Interviewer: What surface does the binder cover on this target, a YhcH/YjgK/YiaL family protein from Clostridium?

Designer: A patch of beta strands, with a neighbouring loop and a bit of helix. The binder, a 63-residue minibinder, lays two helices against it.

Interviewer: Here is the target sequence: MIFGNIKSNENISSYPKAIQKAIQYLKENDLVNAVPGRYELDGDNMILQILDVETTERCNLRPEVHETYIDVQFLAKGKELIGCYPDMGDNEVDENLLETRDLIFYKNNENARETHLEMEEGSYAVFYPHDVHIPAIMKDESMVIRKIVIKVKVSTL

And the starting binder: QRLRRIRRMIRRIYARAMNRLYQMMYENDGGDGDLSVEELRRMMRILHRIYQRFERILDELEQ

Predicted structure:
Amino acid sequence: MIFGNIKSNENISSYPKAIQKAIQYLKENDLVNAVPGRYELDGDNMILQILDVETTERCNLRPEVHETYIDVQFLAKGKELIGCYPDMGDNEVDENLLETRDLIFYKNNENARETHLEMEEGSYAVFYPHDVHIPAIMKDESMVIRKIVIKVKVSTL
Amino acid sequence: QRLRRIRRMIRRIYARAMNRLYQMMYENDGGDGDLSVEELRRMMRILHRIYQRFERILDELEQ
């Protein structure tokens, strides 16, 4: 897992090149007012998702993982928390959507030590397949956020 | 106030509609869907423009 901000003076040259390209795309493109949807940045190797989503209480959300793609999640507008914890192999599957959406929802794991990333405008987080994450948790109140997700195919690392 | 309540209602309706359209892209991607990805993208573009116009109107009314 990586947690950063595109406004920082970070050096990303040690990151995998595909992850560097995703972060650089976010730096070079202002997507706050772009049309929501799904766009191919490099065929199915790198997919851009532009989303307007409503944040909600943690209890309404399920932990999730992906197998084929790495998530580069970016907050363009608003406030959210993203819960995360490493996948220790002790999660109970709630819904398996791997074949249709590259997605597994887990039931809440009482043994997991969930960390909440406080996302602000310009924050990004990189979630590998072993990084369980719970996006769109409200901080103080529910709101609509502008969220960008760049899906990076694991095979292209 | 009343304008804040209206704004929250509009935002909620918008976000739910956009999420449904987005999920329909998955349902139609590999199947026999009624709407193409291109048609869904156009609907999302129209809805987004309407929403932005409402946000601008509400911003002006709050002045």

How do we know what an edit does?

Designer: Every structure and effect on binding is computed, a model's judgement of the interface rather than a measurement. Each step edits the incumbent, the best binder so far, and is compared with it.

Interviewer: Begin with H48→Y in the binder's second helix. The histidine packs against target P36 and hydrogen-bonds to target R146.

Designer: Predicted affinity rises sharply, and this becomes the incumbent. Tyrosine gives up the R146 bond but lies along the target loop at N33, V35 and P36. Its larger ring probably covers that partly nonpolar surface better.

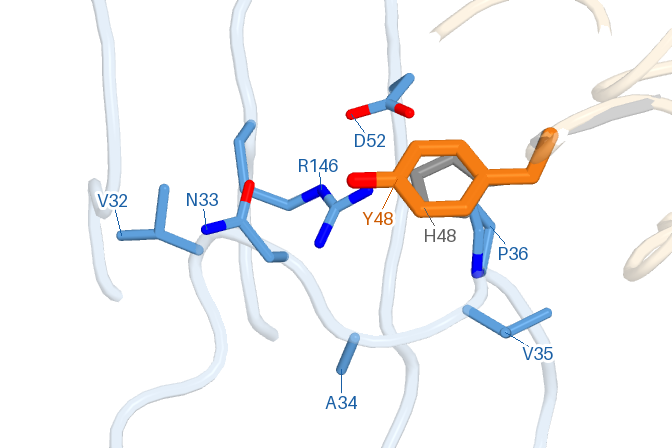
H48→Y beside target N33, V35, P36 and R146, with the old side chain gray, the new one orange and target residues blue. Throughout, dashed lines are the polar contacts of just the one model drawn; the text follows the consensus of the predictions, so the two can differ.

Interviewer: What about R45→M, where the arginine rests on target V35?

Designer: The prediction hardly moves, so arginine stays. Methionine also touches V35, suggesting that this contact needs only a carbon chain.

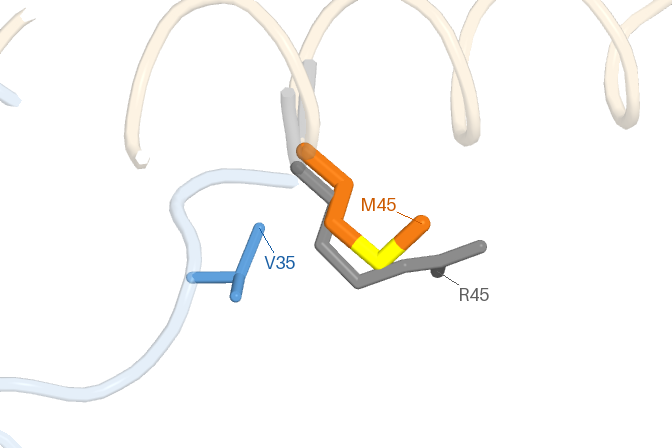
R45→M next to target V35.

Interviewer: Next come A15→V and Y48→Q. The first-helix alanine touches target V144, and the tyrosine covers the loop.

Designer: The pair comes out far behind in the prediction. Valine adds target V53 and E54, while glutamine keeps P36 and hydrogen-bonds to the backbone of N33 and A34. Losing the ring may outweigh those gains, though neither edit is isolated.

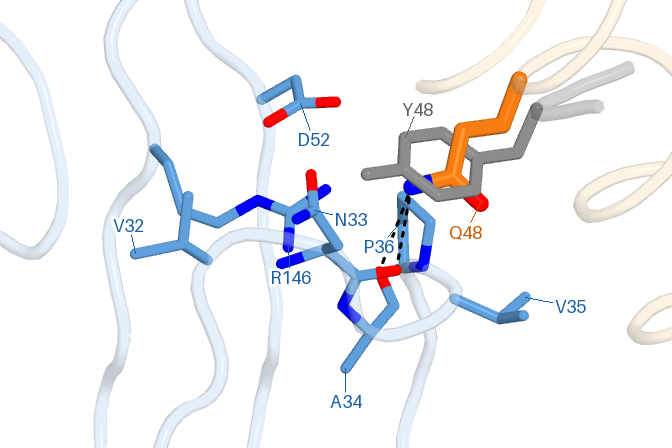
Y48→Q by the target loop from V32 to P36.

Interviewer: And D32→R with R41→Q? The aspartate, in the binder's loop, has no lasting target contact. The second-helix arginine hydrogen-bonds to the backbone of target R38.

Designer: Predicted affinity rises, and both edits carry forward. The new R32 makes no lasting contact either, but Q41 hydrogen-bonds to target Y39 and the backbone of P36 and R38. A compact amide plausibly suits that exposed backbone, although the loop's charge reversal could contribute.

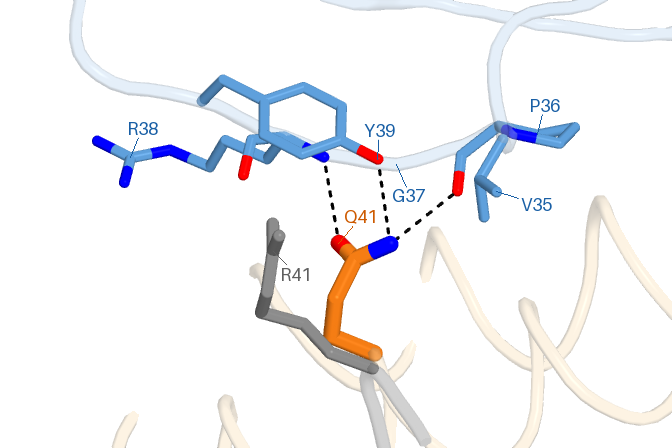
R41→Q alongside target P36, R38 and Y39.

Interviewer: Now R12→Y and Q52→E. The arginine forms a salt bridge with target E54, and the glutamine just grazes target N33.

Designer: They are predicted to be damaging and are dropped. Tyrosine still leans on E54 but cannot pair with its charge, a possible cause. The new glutamate finds no stable partner.

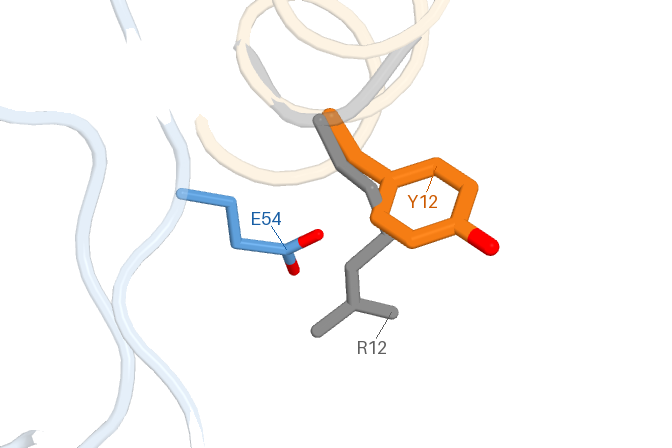
R12→Y near target E54.

Interviewer: What happens with R11→E and M25→K in the first helix? They sit against target V144 and R38, respectively.

Designer: Predicted affinity falls. Glutamate keeps V144, but lysine leaves R38, and the binder's Y22 and Y26 lose their hydrogen bonds to target Q49. Both new charges may be unwelcome, since the target is acidic near position 11 and positive near 25.

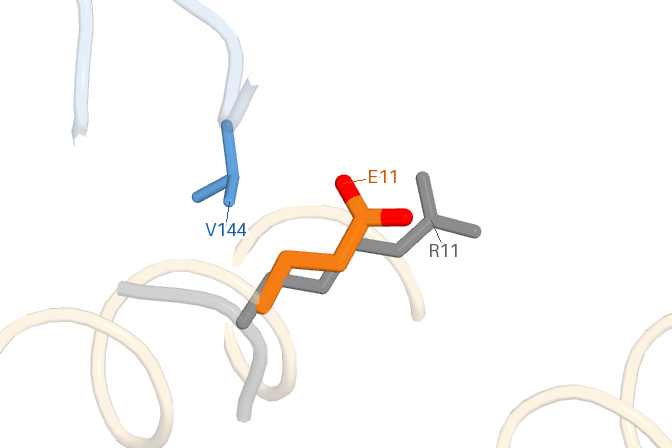
R11→E beside target V144.

Interviewer: Take Y26→E alone. The tyrosine hydrogen-bonds to target Q49 and lies against target R101.

Designer: It is predicted to be tolerated, without displacing the incumbent. Glutamate forms a salt bridge with R101, which perhaps offsets losing the ring and the Q49 bond.

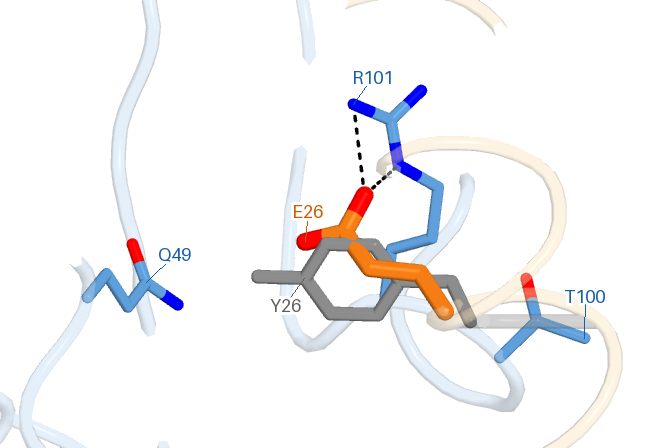
Y26→E with target Q49, T100 and R101.

Interviewer: Then Y22→L, M44→L and Y48→R. On the target, Y22 spans G37, R38, Q49 and L51, M44 covers P36 and G37, and Y48 holds the loop.

Designer: Predicted affinity falls steeply, and the binder sits differently. L22 trades target Q49 for P36, L44 moves to R38, and R48 ends up at Y39. Reshaping so much packing probably unseats the helices, but no one edit can be blamed.

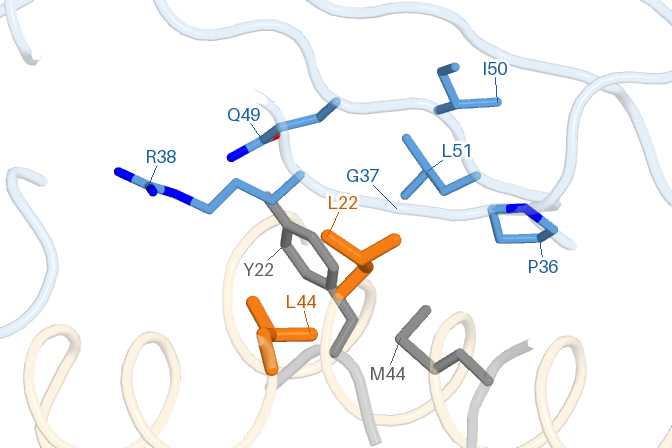
Y22→L and M44→L around target P36, G37, R38, Q49 and L51.

Interviewer: How about Y14→F? This first-helix tyrosine touches target D52 and hydrogen-bonds to it.

Designer: Predicted affinity is essentially level, so tyrosine remains. Phenylalanine lacks the hydroxyl and loses the contact, but the binder's R11 gains a salt bridge to D52, which may compensate.

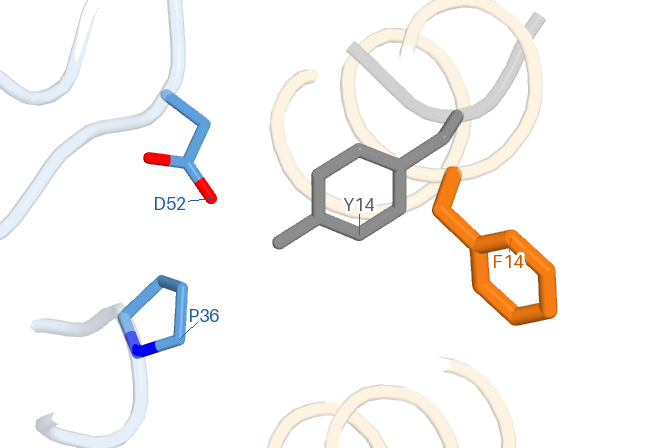
Y14→F near target P36 and D52.

Interviewer: Consider R16→F with Y22→K. The arginine pairs with target E54, and the tyrosine reaches from target G37 to L51.

Designer: That is predicted to be severely damaging. Phenylalanine finds no partner, lysine retains only L51, and the binder's M44 slips off target P36 and G37. A positive charge near target R38 could be costly, alongside the lost salt bridge.

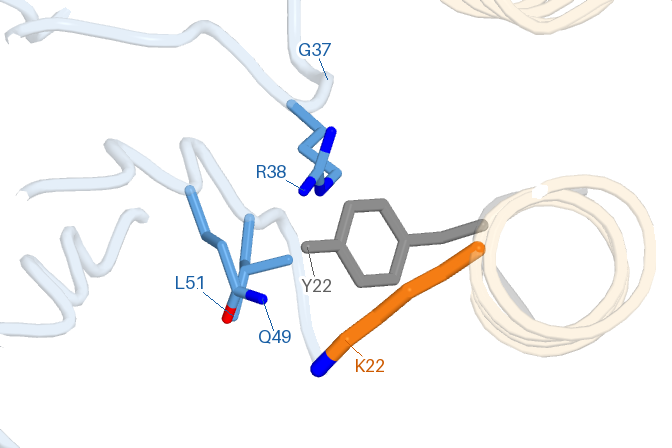
Y22→K among target G37, R38, Q49 and L51.

Interviewer: And Y14→Q with M18→K? The tyrosine bonds to target D52, and the methionine rests on target P36.

Designer: This comes out a long way behind in the prediction, and the model cannot place the binder reliably, so there are no contacts to read. I suspect that polar side chains fit poorly where a ring and a methionine sat.

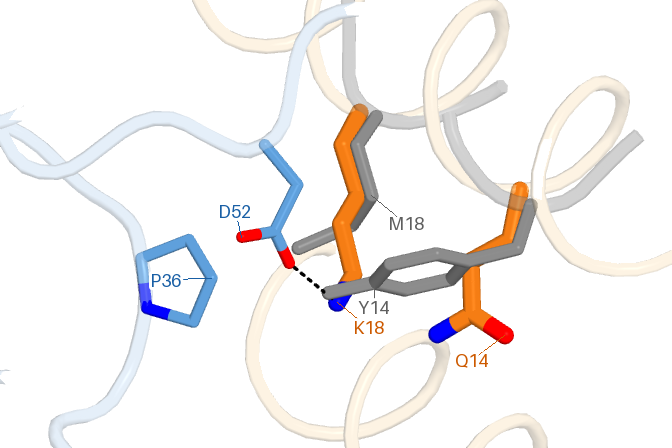
Y14→Q and M18→K with target P36 and D52.

Interviewer: Back to the tyrosine over target G37, R38, Q49 and L51. What does Y22→M do alone?

Designer: It is predicted to be tolerated, and the incumbent stands. Methionine keeps G37 and L51, so nonpolar packing there seems to matter more than tyrosine's hydrogen bond to Q49.

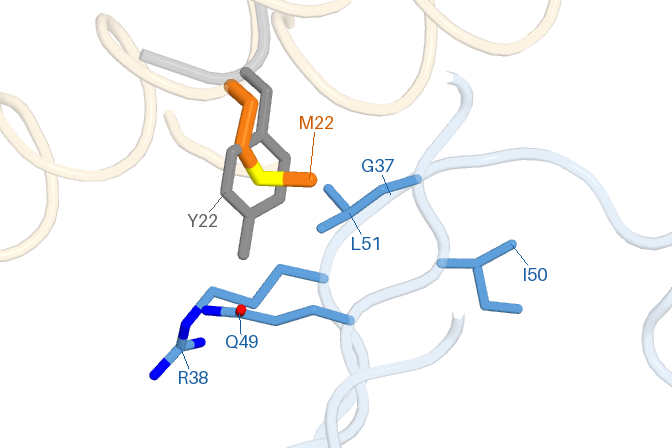
Y22→M facing target G37, R38, Q49 and L51.

Interviewer: And Y22→T at that same spot, plus L47→W, where the second-helix leucine has no regular target contact?

Designer: Predicted affinity falls. Threonine only brushes target L51, and tryptophan gains no partner. Threonine may be too short, though the bulky tryptophan could also disturb the binder.

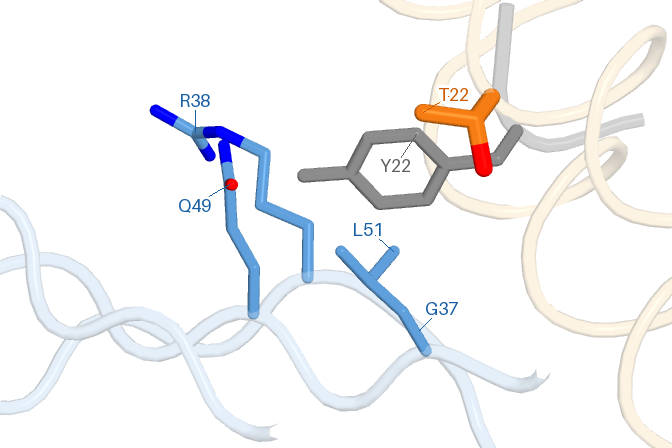
Y22→T with target G37, R38, Q49 and L51.

Interviewer: Next are M25→Q, Q41→M and R45→M. On the target, M25 touches R38, Q41 bonds to Y39 and the nearby backbone, and R45 meets V35.

Designer: The prediction puts this far behind. Q25 scarcely reaches R38, M41 lies on G37 and Y39 without hydrogen bonds, and M45 keeps V35. Since R45→M was neutral earlier, suspicion falls on the other two.

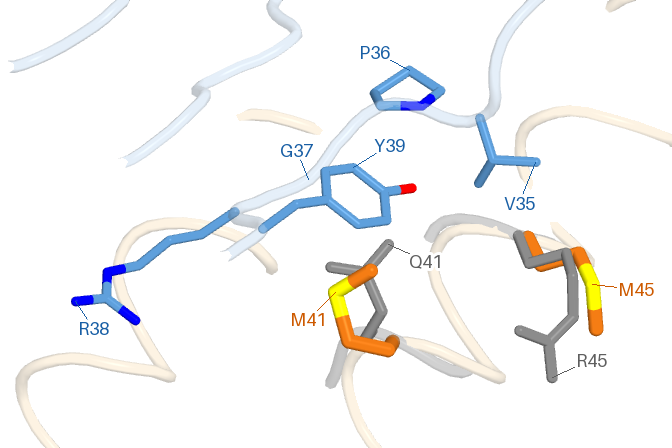
Q41→M and R45→M along target V35 to Y39.

Interviewer: What of R16→H, M25→W and Y48→S? The old residues meet target E54, R38 and the loop, respectively.

Designer: Predicted affinity falls heavily. Histidine loses the salt bridge, tryptophan covers G37 and R38, and serine keeps only P36. Uncovering the loop is a plausible cause, though entangled with the other edits.

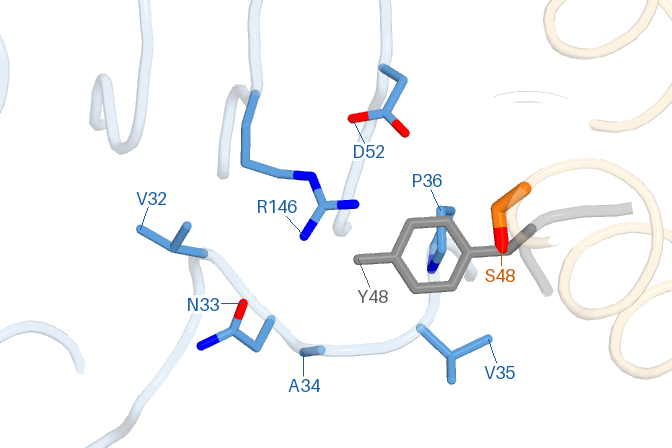
Y48→S by the target loop from V32 to P36.

Interviewer: Now A15→T, Y22→M and Y26→E. The alanine touches target V144, Y22 spans the G37 and L51 patch, and Y26 meets target Q49 and R101.

Designer: The combination is predicted to be advantageous and becomes the incumbent. T15 reaches target V53, E54 and V144, M22 covers the old patch, and E26 bonds to Q49 while pairing with R101. The binder's R16 loses its bridge to E54. M22 and E26 were each neutral alone, so the gain may come from threonine's wider packing or from the edits cooperating. Valine made the same contacts in a losing design, but that one also lacked Y48.

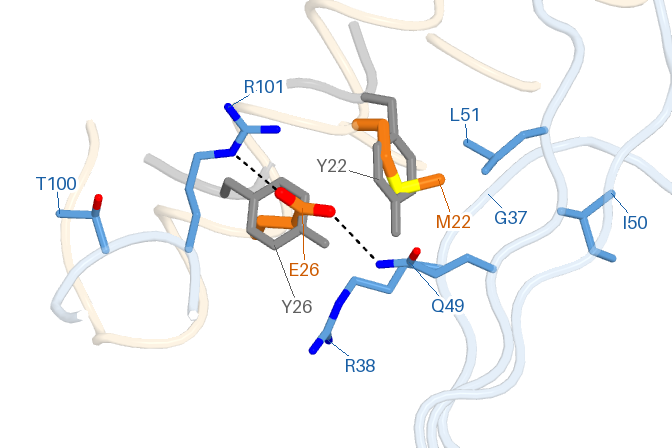
Y22→M and Y26→E with target G37, R38, Q49, L51 and R101.

Interviewer: Which design is best overall?

Designer: That one, far ahead of the start in the prediction, with a confidently modelled interface. It carries A15→T, Y22→M, Y26→E, D32→R, R41→Q and H48→Y.

Its sequence is: QRLRRIRRMIRRIYTRAMNRLMQMMEENDGGRGDLSVEELQRMMRILYRIYQRFERILDELEQ

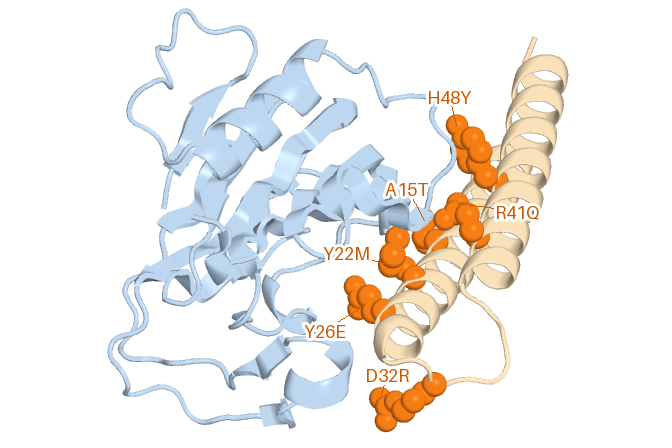
The final complex, with the target pale blue, the binder pale orange and side chains that differ from the start as orange spheres.

Interviewer: So what does this target want from a binder?

Designer: The predictions most clearly favor tyrosine at binder position 48, over target V35 and P36. They also favor nonpolar cover nearby: methionines at 18 and 44 on P36, methionine at 25 on R38, and methionine or tyrosine at 22 on G37 and L51. Around that, the best design uses glutamine at 41 for the exposed target backbone, threonine at 15 against V144, and complementary charges, with binder R12 meeting target E54, E26 meeting R101 and D29 meeting R38. Position 45 accepts methionine, and 14 accepts either tyrosine or phenylalanine.

The predictions argue against giving up the ring at 48, putting lysine at 18, 22 or 25, shortening 22, or removing the hydrogen bonds at 41 or the charge at 12. Those warnings all come from combined edits, so each is tentative for its individual position.